Biochemist: The target is a bacterial C_GCAxxG_C_C family protein.

Its sequence is: MESRVEQAIERHKRGFNCAQAVACTYCDLAGVSEDVMFRMMEGFGAGMGAMECTCGAVSGAVAVAGMKNSNGRDLANSKGKTYQLSRKITNEFREKNGSTVCKDLKGVETKQVLRSCDGCIADAAELVEKILFTQE

The starting binder is: SNPFNTLYGEFILRLMDVYRRYGKSRPLREFIRANGYSVDDAIGLTGYFINKMEREIRRSRGRDPEYDRRLERYIRTLEKILELL

This is the structural model for those sequences.
Amino acid sequence: MESRVEQAIERHKRGFNCAQAVACTYCDLAGVSEDVMFRMMEGFGAGMGAMECTCGAVSGAVAVAGMKNSNGRDLANSKGKTYQLSRKITNEFREKNGSTVCKDLKGVETKQVLRSCDGCIADAAELVEKILFTQE
Amino acid sequence: SNPFNTLYGEFILRLMDVYRRYGKSRPLREFIRANGYSVDDAIGLTGYFINKMEREIRRSRGRDPEYDRRLERYIRTLEKILELL
């Protein structure tokens, strides 16, 4: 597929938070309307509102993994495979950037920025494409 | 002793000054963007500082009530900023 990484960054410039920017960029491939994804992901921005939890870009990527891979509530047998996708996304993000936690990435306490907000969006979007949409 | 001794502390102090001067969403958003931040980041940082100061008040256990009252004023200001953003 042609990369959508720049589209995710552009969404962030238009006022999508990091989670919305990543997840909405792939919502069509995940079978979810953009407005539903936008609303659902709003609370995940800024590390779930106060920078103390998971990076919103990572949360958005994980949400896409769930939407793509889940067999839905009527066939609740896909958690093992979905968790493996989530684990790959989060592990590879952490390996590259040193953390998946918003405040660590932004250096709020350490005074050392590990990755910019646009960088986190780009990295998470690349992982969505690599892990979810270039299947072997 | 200073909850704003972080990478973004000066920015948050200045954001509160903008609120005190104008009390409106548009000047806050303009200031945020003029300083190279997204509004989303400013919202998250505001929440971070509120949590930090609430924890500091709890940890003091009343040992420095003048300082605690100062932190409470900052918290109230930041909460009002969140209502406008």

Structural biologist: Every structure and every verdict on binding here is computed, not measured.

Biochemist: What does L to E at position 7 do?

Structural biologist: The ranking holds about level. This loop residue stops resting against target K111, apparently at little cost. The starting binder remains the working design.

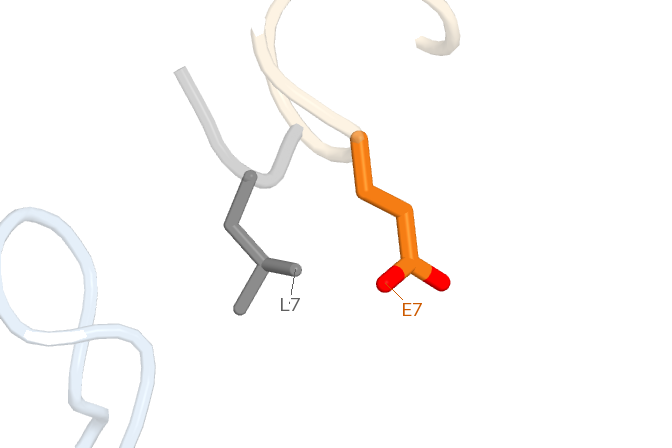
L to E at position 7, old binder overlaid on the new pose: old side chain gray, new orange, and no target residues (otherwise blue) within range. Only one of the repeated predictions is pictured each time, with dashes for its possible hydrogen bonds; the text follows the consensus of the predictions, so the two can differ.

Biochemist: And R to Y at position 33, A to R at 34 and E to D at 56?

Structural biologist: Predicted affinity hardly moves. These sites in helices 2 and 3 make no lasting target contact before or after.

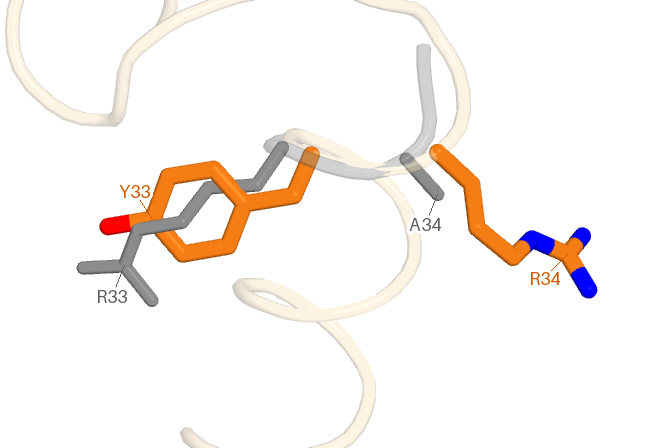
R to Y at position 33 and A to R at 34, with no target residue nearby.

Biochemist: What about G to L at position 44, L to M at 45 and Y to R at 48?

Structural biologist: This candidate ranks far worse and has no reliable pose. In helix 3, G44 originally skims target A46 and G49 through M51, L45 meets target M51, and Y48 lies against target V108 and E109. Crowding at 44 or losing the ring could be responsible.

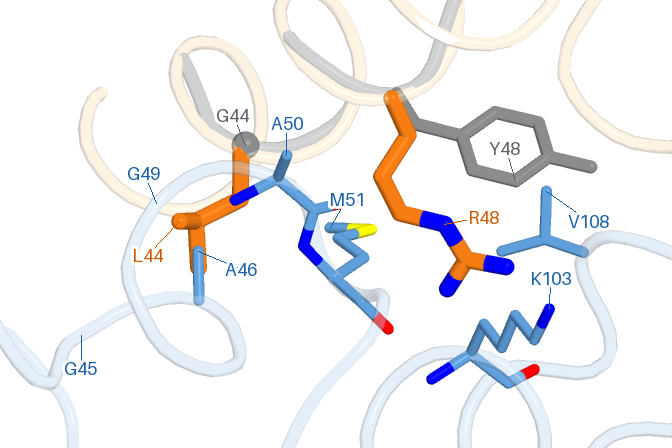
Y to R at position 48 and G to L at 44, overlaid on the earlier pose near target A46, M51 and V108.

Biochemist: D to H at position 40?

Structural biologist: It ranks about the same. This helix 3 site keeps touching target N17 and adds a hydrogen bond to target H12, without evident benefit.

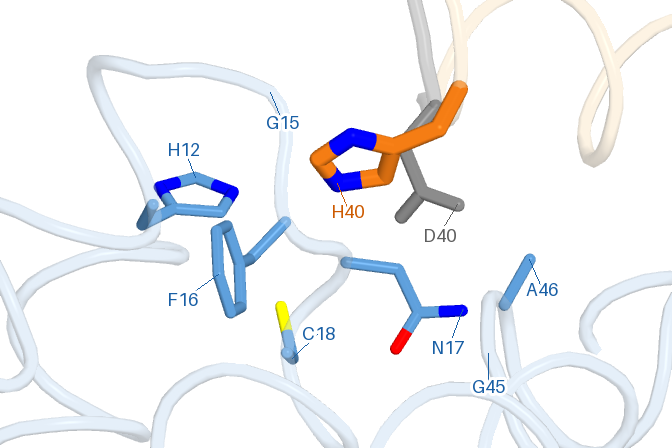
D to H at position 40, beside target H12 and N17.

Biochemist: Suppose we combine N to L at position 5, D to F at 40 and L to W at 45?

Structural biologist: The modelled interface deteriorates. The binder's early loop loses hydrogen bonds from N5 to target K111 and from Y8 to the target's K106 backbone. Position 40 shifts from target N17 to G15, while W45 still meets target M51. The lost bonds may matter, but no change is isolated.

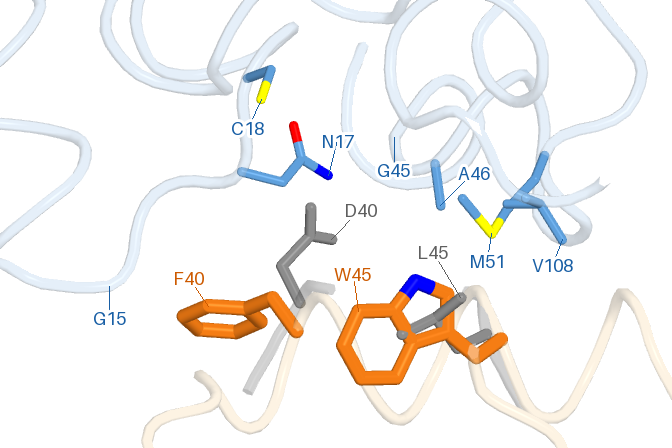
D to F at position 40 and L to W at 45, with target G15, N17 and M51.

Biochemist: N to Q at position 5, T to I at 6 and Y to I at 48?

Structural biologist: Predicted affinity falls. Q5 still bonds to target K111, now through backbone, and position 6 stays peripheral. I48 touches target E52, K103 and V108 but cannot make tyrosine's hydrogen bond to target E109, a plausible cost.

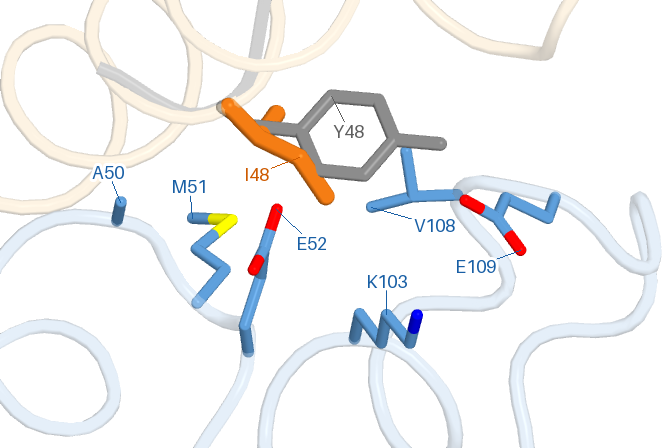
Y to I at position 48, among target E52, K103, V108 and E109.

Biochemist: How does L to I at position 45 fare?

Structural biologist: Its rank is essentially unchanged. Either hydrophobic side chain nestles against target M51.

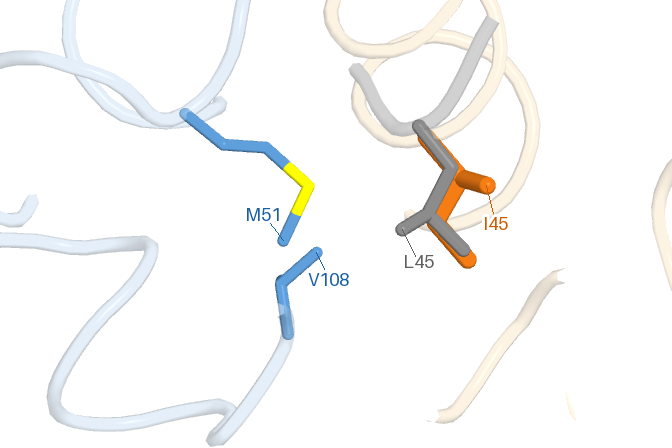
L to I at position 45, with target M51 and V108.

Biochemist: Y to P at position 8, G to R at 44 and R to N at 55?

Structural biologist: By the model, this candidate is far less likely to bind, and its placement is uncertain. It removes the ring that meets target V108 and helix 3's salt bridge to target E52. Arginine may also be too large for glycine's space.

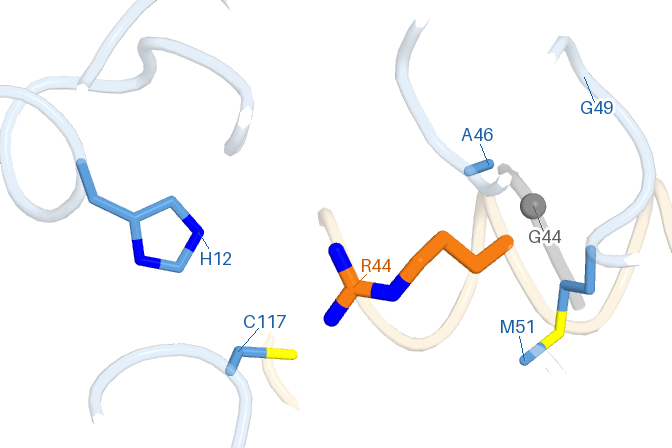
G to R at position 44, near target A46, G49 and M51.

Biochemist: Take L to D at position 7, S to D at 38 and Y to E at 48.

Structural biologist: That ranks worse. D7 forms a salt bridge with target K111 and loop residue D38 grazes target H12, but Y8 loses its hydrogen bond. E48 sits near target E52 and E109, suggesting charge repulsion.

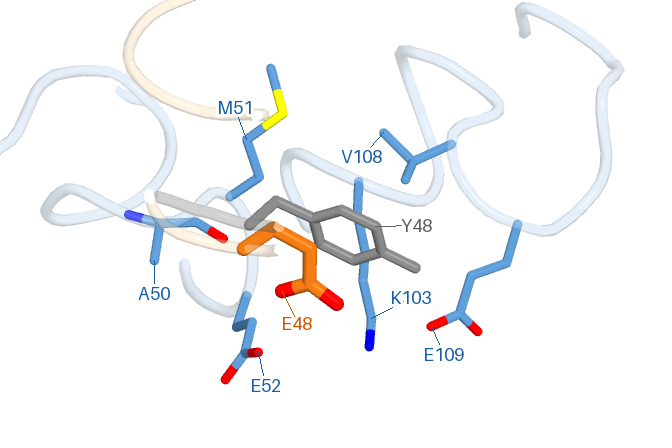
Y to E at position 48, near target E52 and E109.

Biochemist: L to P at position 7, Y to K at 8 and R to Q at 55?

Structural biologist: Predicted affinity decreases. The replaced side chains engage target K111, V108 and E52, respectively. Without a dependable new pose, I cannot say which loss matters.

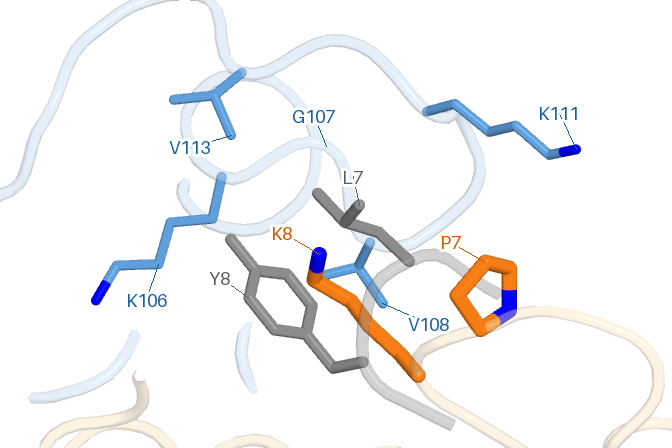
Y to K at position 8 and L to P at 7, with target K106, V108 and K111.

Biochemist: Y to S at position 8, G to P at 47 and N to D at 51?

Structural biologist: Binding is less likely by the model, which cannot settle on a pose. Serine lacks the ring that meets target V108, proline may distort helix 3 beside target G49 and A50, and aspartate puts negative charge where N51 bonds to target E52. Any could contribute.

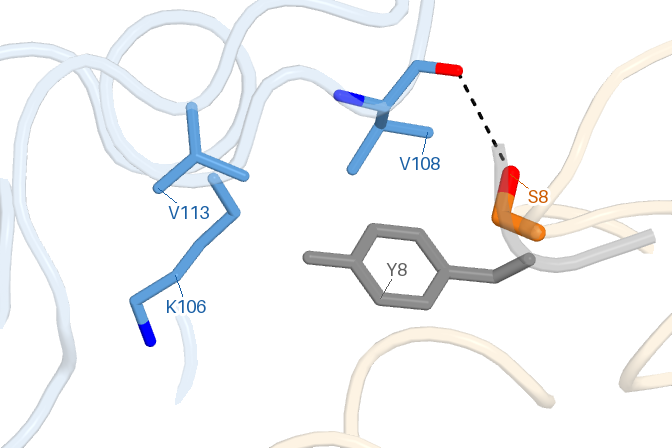
Y to S at position 8, with target K106, V108 and V113.

Biochemist: What happens with D to Q at position 40?

Structural biologist: The modelled interface is about as good as before. Glutamine adds hydrogen bonds to target H12 and F16, but extra bonds here again bring no clear gain.

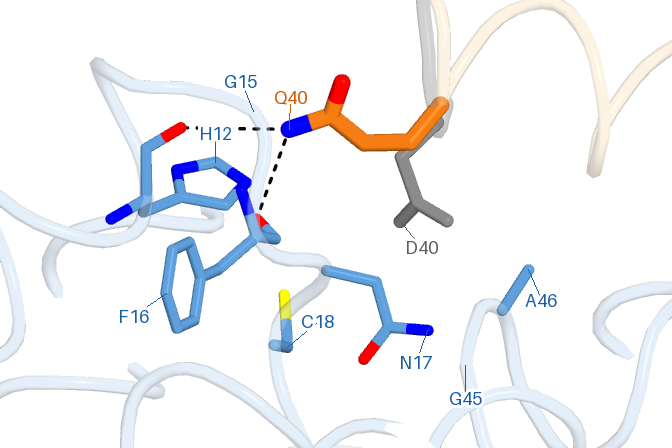
D to Q at position 40, beside target H12, F16 and N17.

Biochemist: T to D at position 6?

Structural biologist: Predicted affinity stays similar. Both residues only brush target V108, so the working design is still the starting binder.

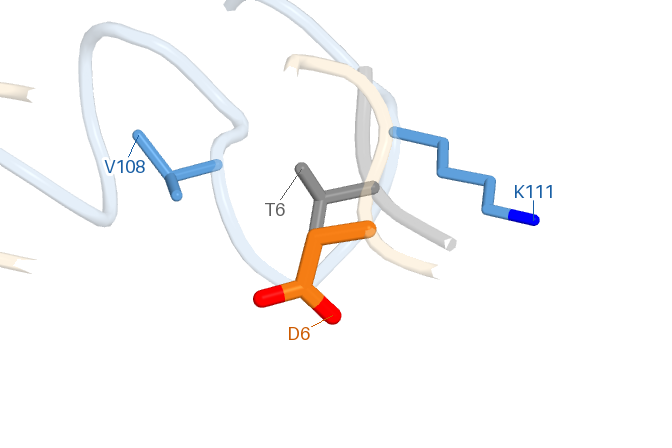
T to D at position 6, near target V108 and K111.

Biochemist: And F to H at position 49?

Structural biologist: The modelled interface improves, and this becomes the working design. Neither residue at this helix 3 site steadily touches the target. Elsewhere, binder T6, L7 and Y48 gain packing against target V108, G107 and E52, respectively, so the effect may be indirect.

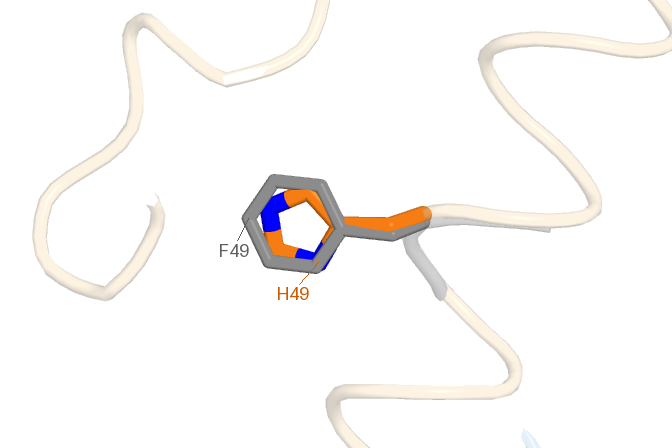
F to H at position 49, with no target residue nearby.

Biochemist: S to D at position 38, D to F at 41 and G to M at 47?

Structural biologist: Predicted affinity rises, and all three join H49 in the working design. D38 hydrogen-bonds to target H12, which serine only grazes. In helix 3, F41 trades a salt bridge with target K106 for packing against target M51, K106 and C117. M47 covers target G49 and A50, where glycine scarcely reaches. Burying more nonpolar surface probably helps, though the credit cannot be divided.

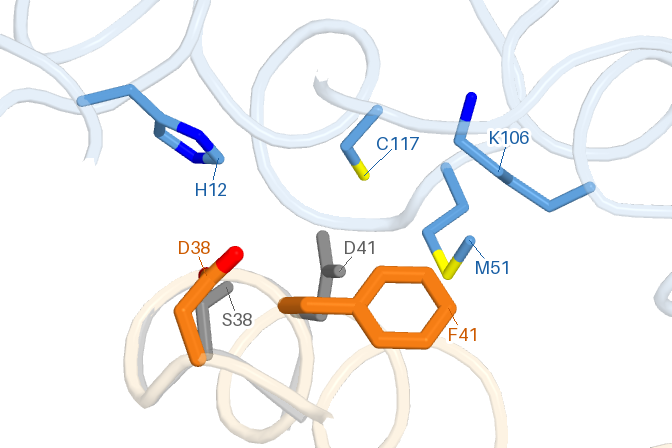
D to F at position 41 and S to D at 38, with target H12, M51, K106 and C117.

Biochemist: What about Y to W at position 48?

Structural biologist: It ranks worse than the new working design. Tryptophan still lies against target M51, V108 and E109, but its hydrogen bond goes to target E52 instead of E109. Tyrosine's shape and hydroxyl seem to fit better.

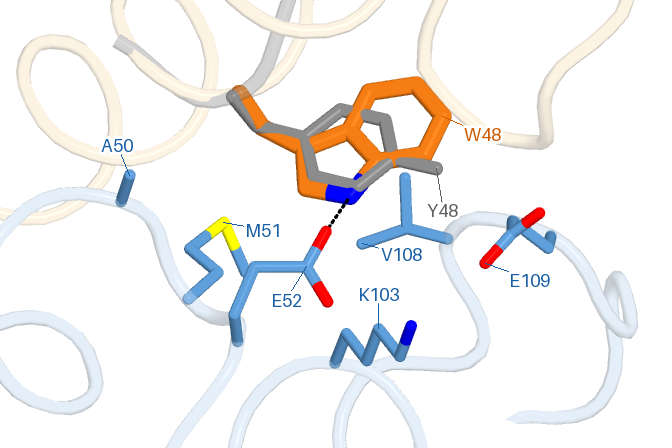
Y to W at position 48, among target M51, E52, V108 and E109.

Biochemist: D to E at position 17?

Structural biologist: The ranking barely shifts. Neither acid at this helix 1 site holds a target contact, and D17 stays.

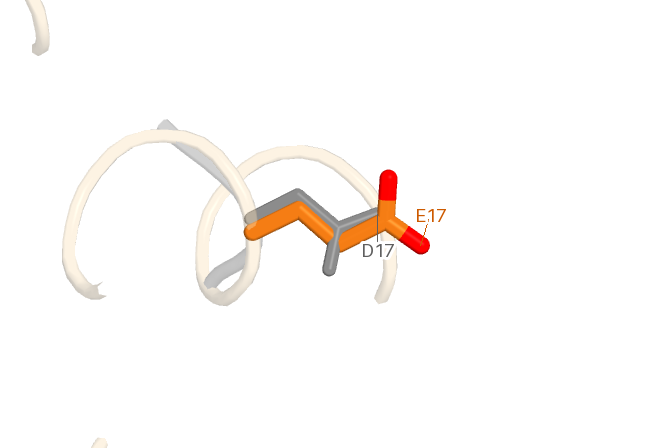
D to E at position 17, with no target residue nearby.

Biochemist: D to S at position 38, Y to K at 48 and R to H at 55?

Structural biologist: The modelled interface deteriorates. K48 forms salt bridges with target E52 and E109, but position 38 loses its hydrogen bond to target H12, and 55 its bridge to target E52. The new charge pairs apparently cannot offset the combined losses.

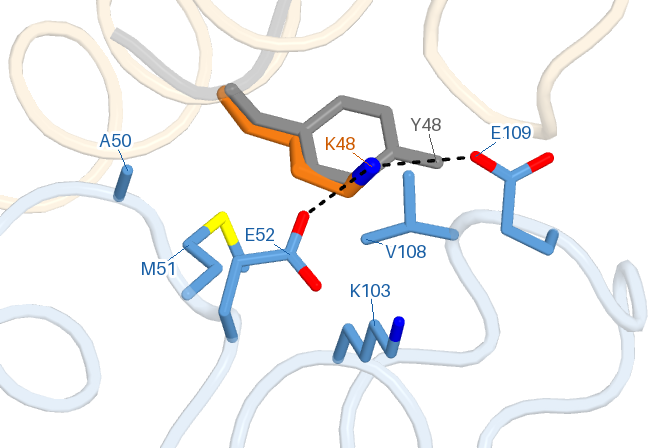
Y to K at position 48, near target E52, V108 and E109.

Biochemist: And Y to E at position 48 alone?

Structural biologist: Predicted affinity falls sharply. Glutamate touches target A50 and M51 but gives up tyrosine's packing with target V108 and hydrogen bond to E109. Repulsion from target E52 and E109 probably compounds the loss.

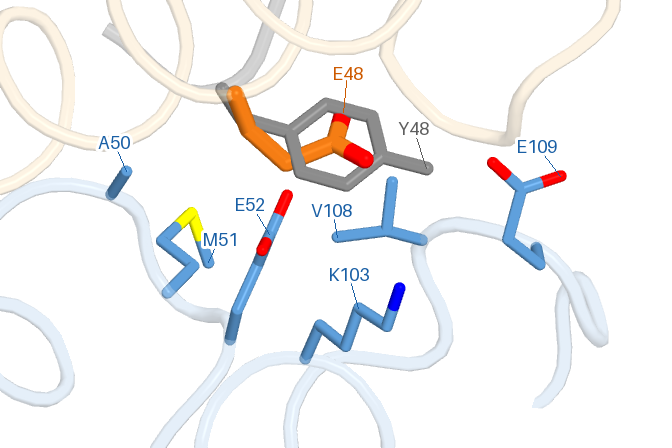
Y to E at position 48, among target A50, M51, E52 and E109.

Biochemist: Which design comes out best overall?

Structural biologist: The one carrying D38, F41, M47 and H49. It ranks far better than the start, with a confidently predicted interface.

Its sequence is: SNPFNTLYGEFILRLMDVYRRYGKSRPLREFIRANGYDVDFAIGLTMYHINKMEREIRRSRGRDPEYDRRLERYIRTLEKILELL

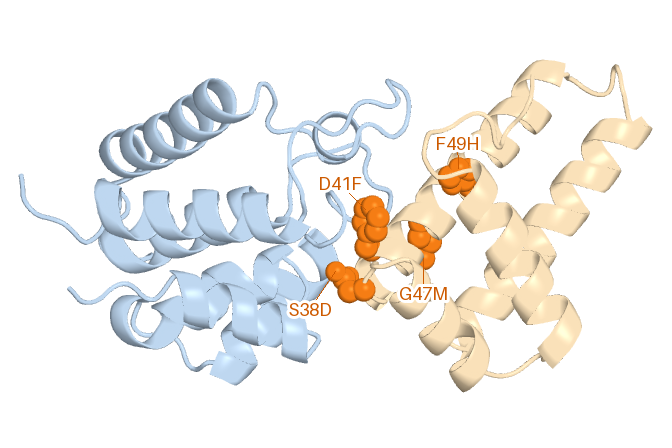
The final complex, target pale blue and binder pale orange, with side chains that differ from the start as orange spheres.

Biochemist: So what does this target want from a binder?

Structural biologist: The predictions favor a helix laying nonpolar side chains around target G49, A50 and M51: phenylalanine at 41, leucine or isoleucine at 45, and methionine at 47. The clearest preference is tyrosine at 48, which combines packing with a hydrogen bond to target E109. Histidine at 49 also helps, for reasons the contacts leave unclear.

Around that core, the favored design pairs binder R55 with target E52 and binder D38 with target H12, while its loop from N5 to Y8 packs and hydrogen-bonds along target K106 to K111. Support for D38, F41 and M47 comes only as a group, and positions 6, 7 and 40 tolerate some variation.

Above all, the predictions disfavor negative charge at 48, beside the target's glutamates. Bulk at 44, proline at 47 and replacing Y8 or R55 also look risky, though those changes appear only in combinations.